A protein surface that sets greasy side chains beside an exposed β-strand poses two chemical problems at once: a binder must cover the nonpolar groups while supplying hydrogen-bond partners for the backbone. The small subunit of acetolactate synthase from Paenibacillus offers such a site, approached here by a 63-residue minibinder. All structures and binding effects described below are computed, and none has been measured.

Target sequence: MKRQTIAVLVNNQPGVLQRVAGLFGRRGFNIDSLTVGESEDPGLSRMIIVTSGDDKVLEQVQKQLNKLIDVVQITDLTAHPLKERM

Starting binder: MPKKYSREELERSAREIAAELVELLKKNGAKTVTVRGKSFSPDEAREALAEFFLSAFLAAQNR

The two are predicted to dock like this:
């Protein structure tokens, strides 16, 4: 069981966000936490999704998100959870 | 010409998406949702998520 942190940059259109949410609900992917905020582009939102599963589940999460035509970018942050030191 | 949504349509969509996400997070036992750097429980986050999504939709549609 591994935890994956994914940054997703998505178009700010109602249909897009509904399809992203539906993907997680329909495919049974686990969401441990969700962070949302503005991006540098007012047409795009940044979503940070922490999900958990085995390696196969995590691979499917990225594959399914990449199939959504309106998902602009997916970045895997799992390998470097930056710790604040100062 | 791209489809332009009314404010009521955008607000309804934003609330529906927020409700769907909150339900999913609660089902998974998630304790925290962060919106614009501020942390909420899933139930408390529902309105903040809806307001965020509406703001995002309006920004994208602002001409």
């Amino acid at each position: 069981m591994k935890r994956q942190t994914i940054a997703v940059l998505v178009n700010n259109q109602p249909g897009v966000l509904q399809r992203v949410a539906g993907l997680f609900g329909r495919r049974g992917f686990n969401i441990d936490s969700l962070t949302v905020g503005e991006s540098e582009d007012p047409g795009l939102s940044r979503m940070i999704i922490v999900t958990s599963g085995d390696d196969k589940v995590l691979e499917q999460v990225q594959k399914q998100l990449n199939k959504l035509i309106d998902v602009v970018q997916i970045t895997d942050l799992t390998a470097h959870p930056l710790k604040e030191r100062m | 010409m791209p489809k332009k949504y009314s404010r009521e349509e955008l607000e309804r969509s934003a609330r529906e998406i927020a409700a769907e996400l909150v339900e999913l997070l609660k089902k998974n036992g998630a304790k925290t949702v962060t919106v614009r750097g501020k942390s909420f429980s899933p139930d408390e986050a529902r309105e903040a998520l809806a307001e965020f999504f509406l703001s995002a939709f309006l920004a994208a549609q602002n001409r």

The binder lays its first helix along the target's P14 to G25 helix, pairs a strand with target L34 to V36, and reaches target N12 and P42 with its second helix. Each mutant is made from the current lead, initially this starting design, and compared with it.

## Mutant 1: L25S and F57L

Binder L25, in the first helix, touches target I31 and L34; F57, in the second, covers target N12, Q13, P14 and L17. This mutant is predicted to bind about as well as the current lead, and neither swap is kept. S25 only grazes target L34, while L57 retains Q13 and P14. New contacts from binder N28 and A30 to the target's F29 to I31 loop may offset the lost packing.

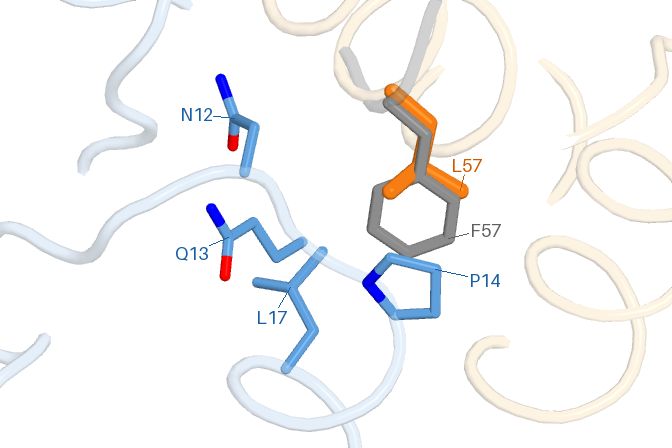
F57L beside target N12, Q13, P14 and L17, with the old side chain gray, the new one orange and target residues blue. Each close-up shows one of several predicted models, with close polar atoms joined by dashes; the text counts only contacts that most of the models share.

## Mutant 2: T34S

Binder T34 pairs its backbone with target L34 and V36 and rests against T35. With serine here, binding probably persists unchanged, and the lead stands. The same contacts remain, suggesting that the backbone matters more than threonine's methyl group.

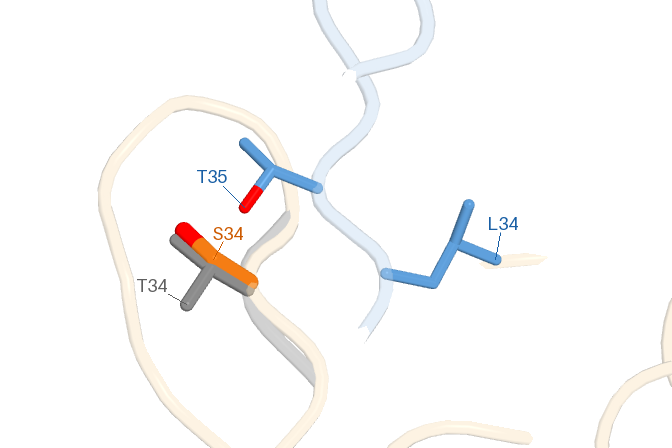
T34S with target L34 and T35.

## Mutant 3: L21F

Binder L21, in the first helix, touches only target A21. Benchmarked against the current lead, the mutant ranks higher for predicted binding, and it becomes the lead. F21 reaches target V20, A21, I31, L34 and M47, although binder L24 loses target G25. The larger ring appears to fill a hydrophobic hollow between the target's helix and sheet.

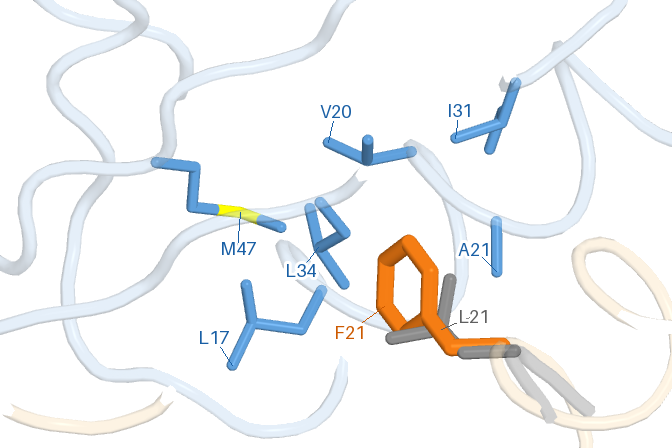
L21F among target L17, V20, A21, I31, L34 and M47.

## Mutant 4: R36K and F57Y

Binder R36, just past the strand, bonds to the backbone of target V36 and both packs and forms a salt bridge with E38. Binder F57 covers target N12 to P14 and L17. These swaps leave a weaker predicted binder and are dropped. K36 keeps the bond and bridge but not the packing, Y57 loses target L17, and binder I17 and F21 lose target P14 and V20, respectively. Either swap could be responsible.

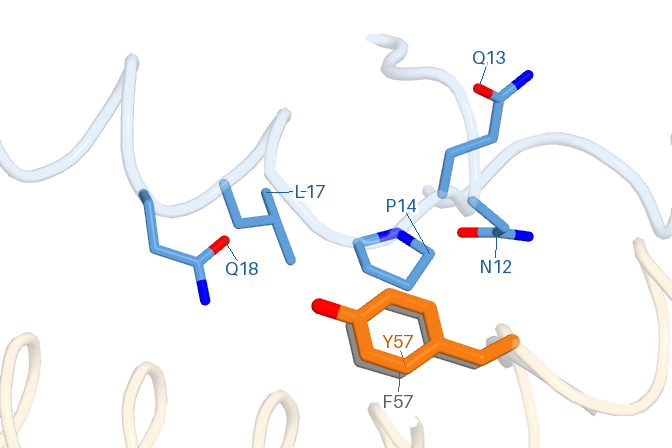
F57Y near target N12, Q13, P14, L17 and Q18.

## Mutant 5: F21L and R63Q

Binder F21 occupies the hollow, and the terminal R63 leans on target P42. The mutant is modelled as a worse binder than the current lead, which stays. Q63 still touches target P42, but L21 merely brushes target L34, and binder L24, L25 and L49 also shed contacts. Given mutant 3, the missing ring is the likelier cause.

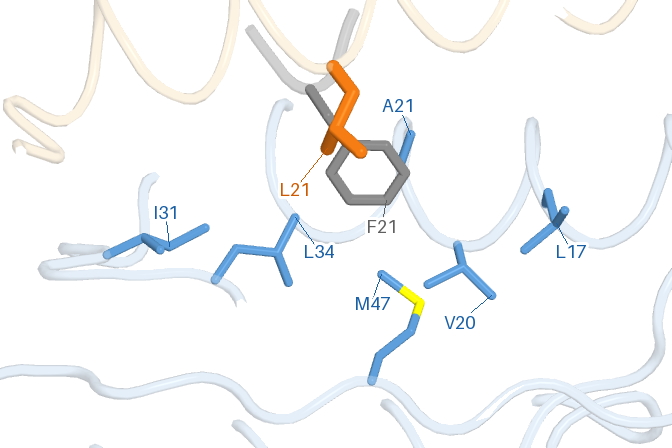
F21L amid target L17, V20, A21, I31, L34 and M47.

## Mutant 6: N28S

Binder N28, at the end of the first helix, touches target N30 and hydrogen-bonds to the backbone of I31. With serine, binding probably improves, and this mutant takes the lead. S28 preserves both interactions and also packs against target I31. A shorter polar side chain may let the helix end sit closer to this loop.

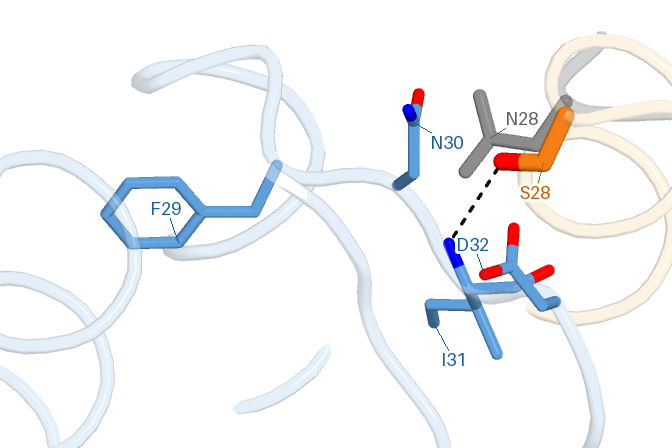
N28S beside target F29, N30, I31 and D32.

## Mutant 7: F57S

The ring of binder F57 lies across target N12, Q13, P14 and L17. The mutant ranks far below the current lead for predicted binding and is discarded. S57 gains a hydrogen bond to the backbone of target N12 but surrenders the packing, and binder S13, F21 and L24 lose contacts too. Since leucine was tolerated in mutant 1, the need seems to be for nonpolar bulk rather than a ring as such.

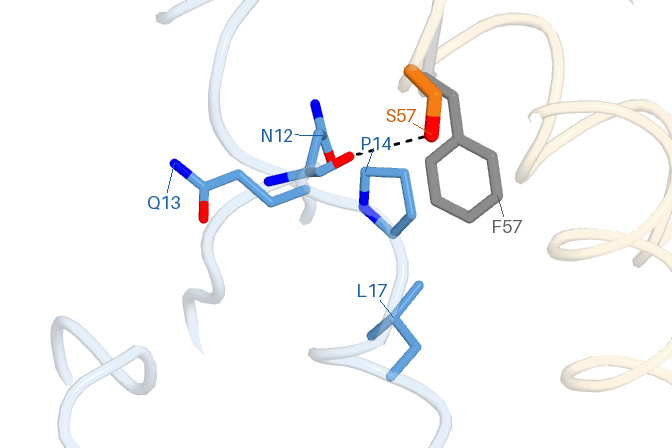
F57S facing target N12, Q13, P14 and L17.

## Mutant 8: V33T

Binder V33, in the strand, packs against target L34. V33T is expected to leave the binder weaker, so valine stays. T33 touches the same residue, and the contacts do not explain the loss, though a hydroxyl may sit poorly beside leucine.

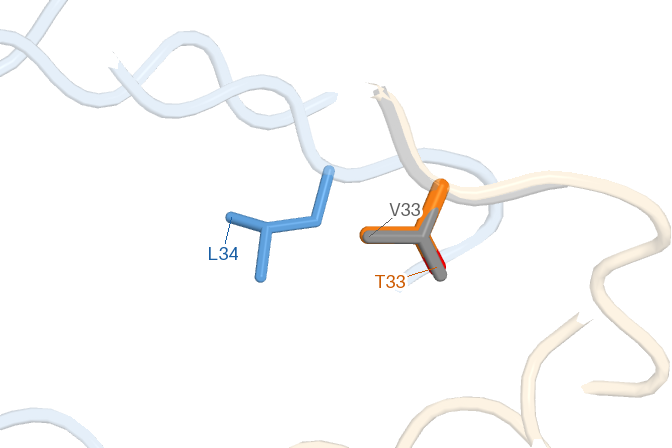
V33T next to target L34.

## Mutant 9: T32Y

Binder T32, also in the strand, only skims target S33 and L34. The tyrosine mutant is predicted to match the current lead and is not adopted. Y32 hardly reaches target L34, so its added bulk probably finds little to cover.

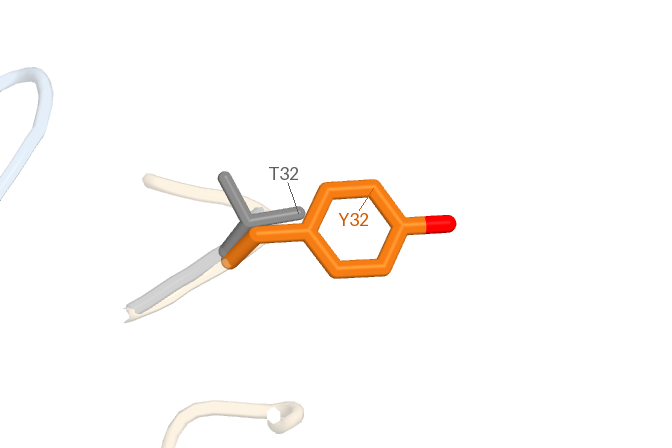
T32Y, with no target residue near enough to be drawn.

## Mutant 10: S13F and L24V

In the binder's first helix, S13 touches target P14, and L24 touches target A21, F24 and I31. Together these swaps probably improve binding, and both enter the lead. F13 packs on target P14, V24 retains target F24 and I31, and binder E20 gains a hydrogen bond to the backbone of target G22. The ring may cover proline better, or valine may let the helix settle; neither swap is tested alone.

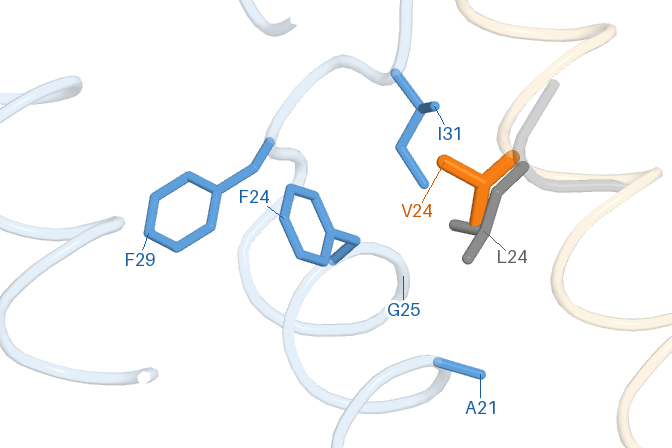
L24V with target A21, F24, G25, F29 and I31.

## Mutant 11: F21L and F52V

Binder F21 fills the hollow, while F52, in the second helix, spans target V36, G37, E38 and S45. Against the current lead, predicted binding ranks far lower, and both rings stay. L21 touches only target A21, and V52 only target V36. Binder E20 loses its hydrogen bond, and binder V35 its contact with target V36. Shrinking both side chains probably leaves the interface underpacked, though the share due to F52V is unknown.

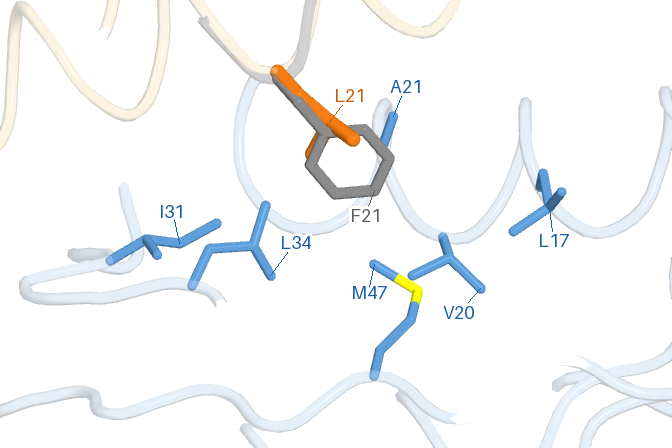
F21L surrounded by target L17, V20, A21, I31, L34 and M47.

## Mutant 12: R36I

Binder R36 joins a backbone bond to target V36 with packing and a salt bridge to E38. Isoleucine gives a weaker binder in the prediction and is not kept. The backbone bond survives, but both residue 36 and binder F52 lose contact with target E38. That acidic side chain seems to prefer a long, positively charged partner.

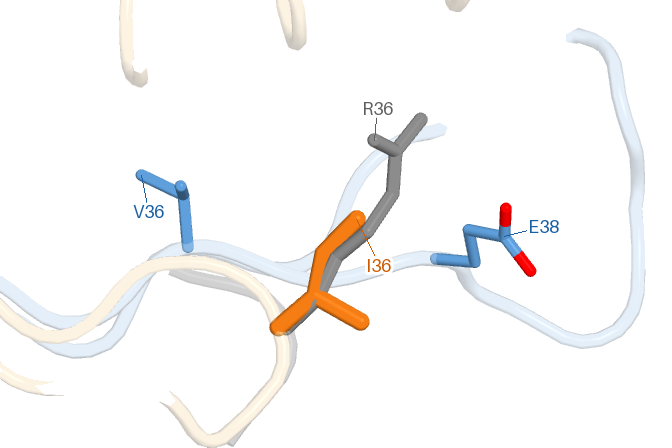
R36I opposite target V36 and E38.

## Mutant 13: E20D and F57Y

Binder E20, in the first helix, touches target A21 and bonds to the backbone of G22; F57 covers target N12 to P14 and L17. The mutant is computed to bind far worse than the current lead, which stands. The shorter D20 loses the bond and scarcely meets target A21, while Y57 keeps phenylalanine's contacts. Lost reach is a plausible cause, but tyrosine also features in mutant 4, so its hydroxyl may contribute.

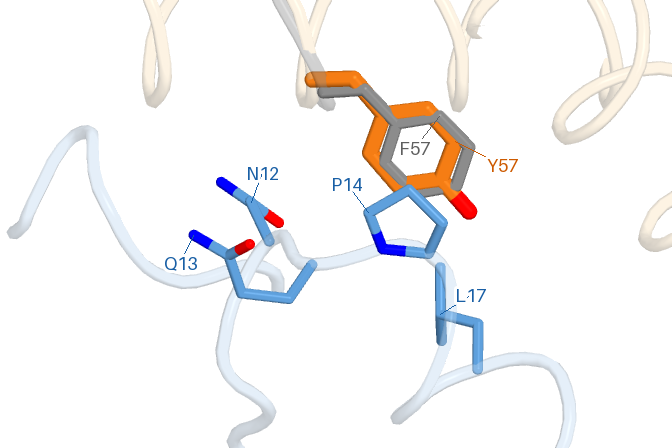
F57Y against target N12, Q13, P14 and L17.

## Mutant 14: V33I

In the current lead, binder V33 makes only slight contact with target L34. With isoleucine, binding probably deteriorates, so valine is retained. I33 actually packs more fully on target L34, leaving the result unexplained by contacts. Since threonine also fared worse, this position may be sensitive to both size and polarity.

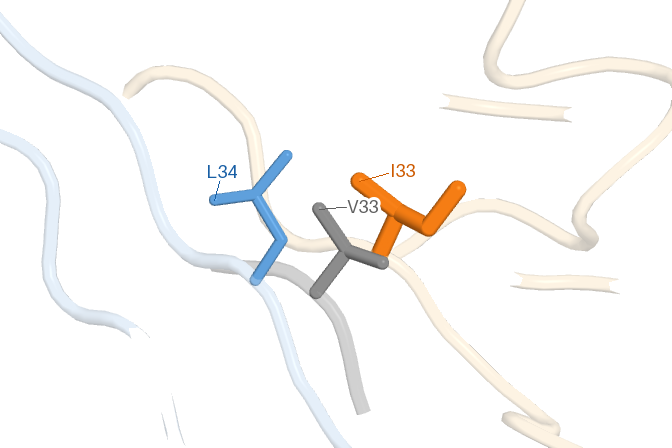
V33I alongside target L34.

## Mutant 15: F21K

Binder F21 nestles among target V20, A21, I31, L34 and M47. The lysine mutant ranks far lower for predicted binding and is set aside. No reliable bound arrangement emerges, so its contacts cannot be described. Burying a charge among these nonpolar residues would presumably be costly.

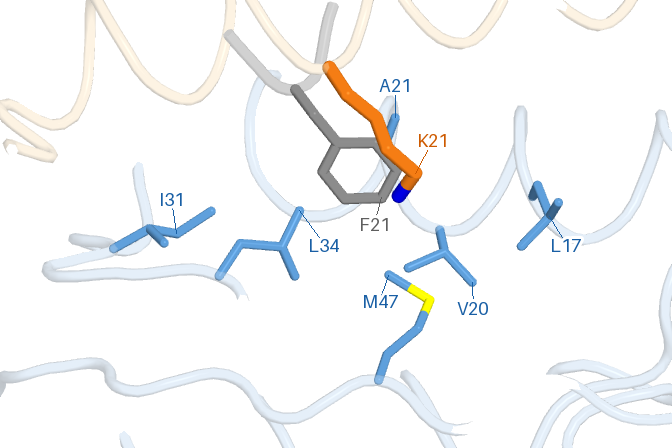
F21K with target L17, V20, A21, I31, L34 and M47.

## Mutant 16: A60N

Binder A60, late in the second helix, touches target N12. A60N leaves the binder about equally good in the prediction, and the lead is unchanged. N60 keeps the contact and adds a hydrogen bond to that residue's backbone, which may only repay the cost of displacing water.

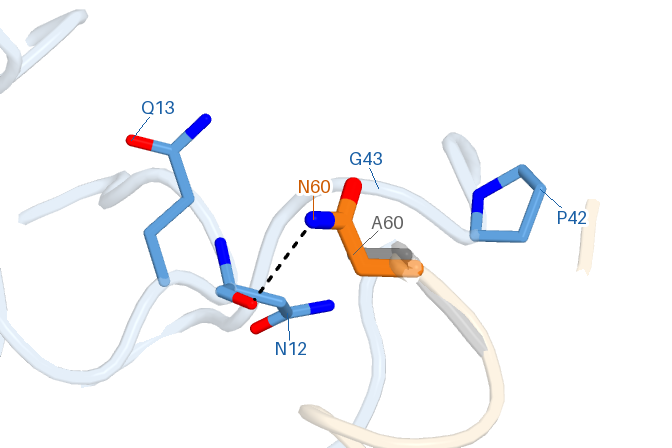
A60N near target N12, Q13, P42 and G43.

## What this target wants

The best design is mutant 10, carrying S13F, L21F, L24V and N28S. It is predicted to bind far better than the starting design, with a confidently modelled interface.

Final binder: MPKKYSREELERFAREIAAEFVEVLKKSGAKTVTVRGKSFSPDEAREALAEFFLSAFLAAQNR

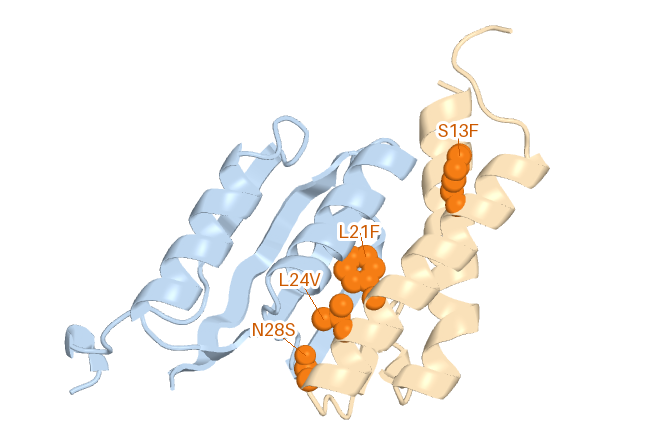
The final complex, with the target pale blue, the binder pale orange and side chains that differ from the start as orange spheres.

The predictions favor hydrophobic anchors around a paired strand. Binder position 21 wants phenylalanine in the hollow by target V20, I31, L34 and M47, and position 57 wants nonpolar bulk over target P14. F52 covers target V36 to E38, though it is never varied alone. Along the binder strand and just beyond, the predictions favor valine at 33, backbone pairing at 34 and arginine at 36 facing target E38. In the first helix they favor a small polar serine at 28, F13 and V24 as a pair, and, less certainly, glutamate at 20.

The swaps to avoid put a charge or a smaller side chain at binder position 21, serine or possibly tyrosine at 57, threonine or isoleucine at 33, or isoleucine at 36. Extra bulk at 32 and an extra hydrogen bond at 60 bring no predicted gain.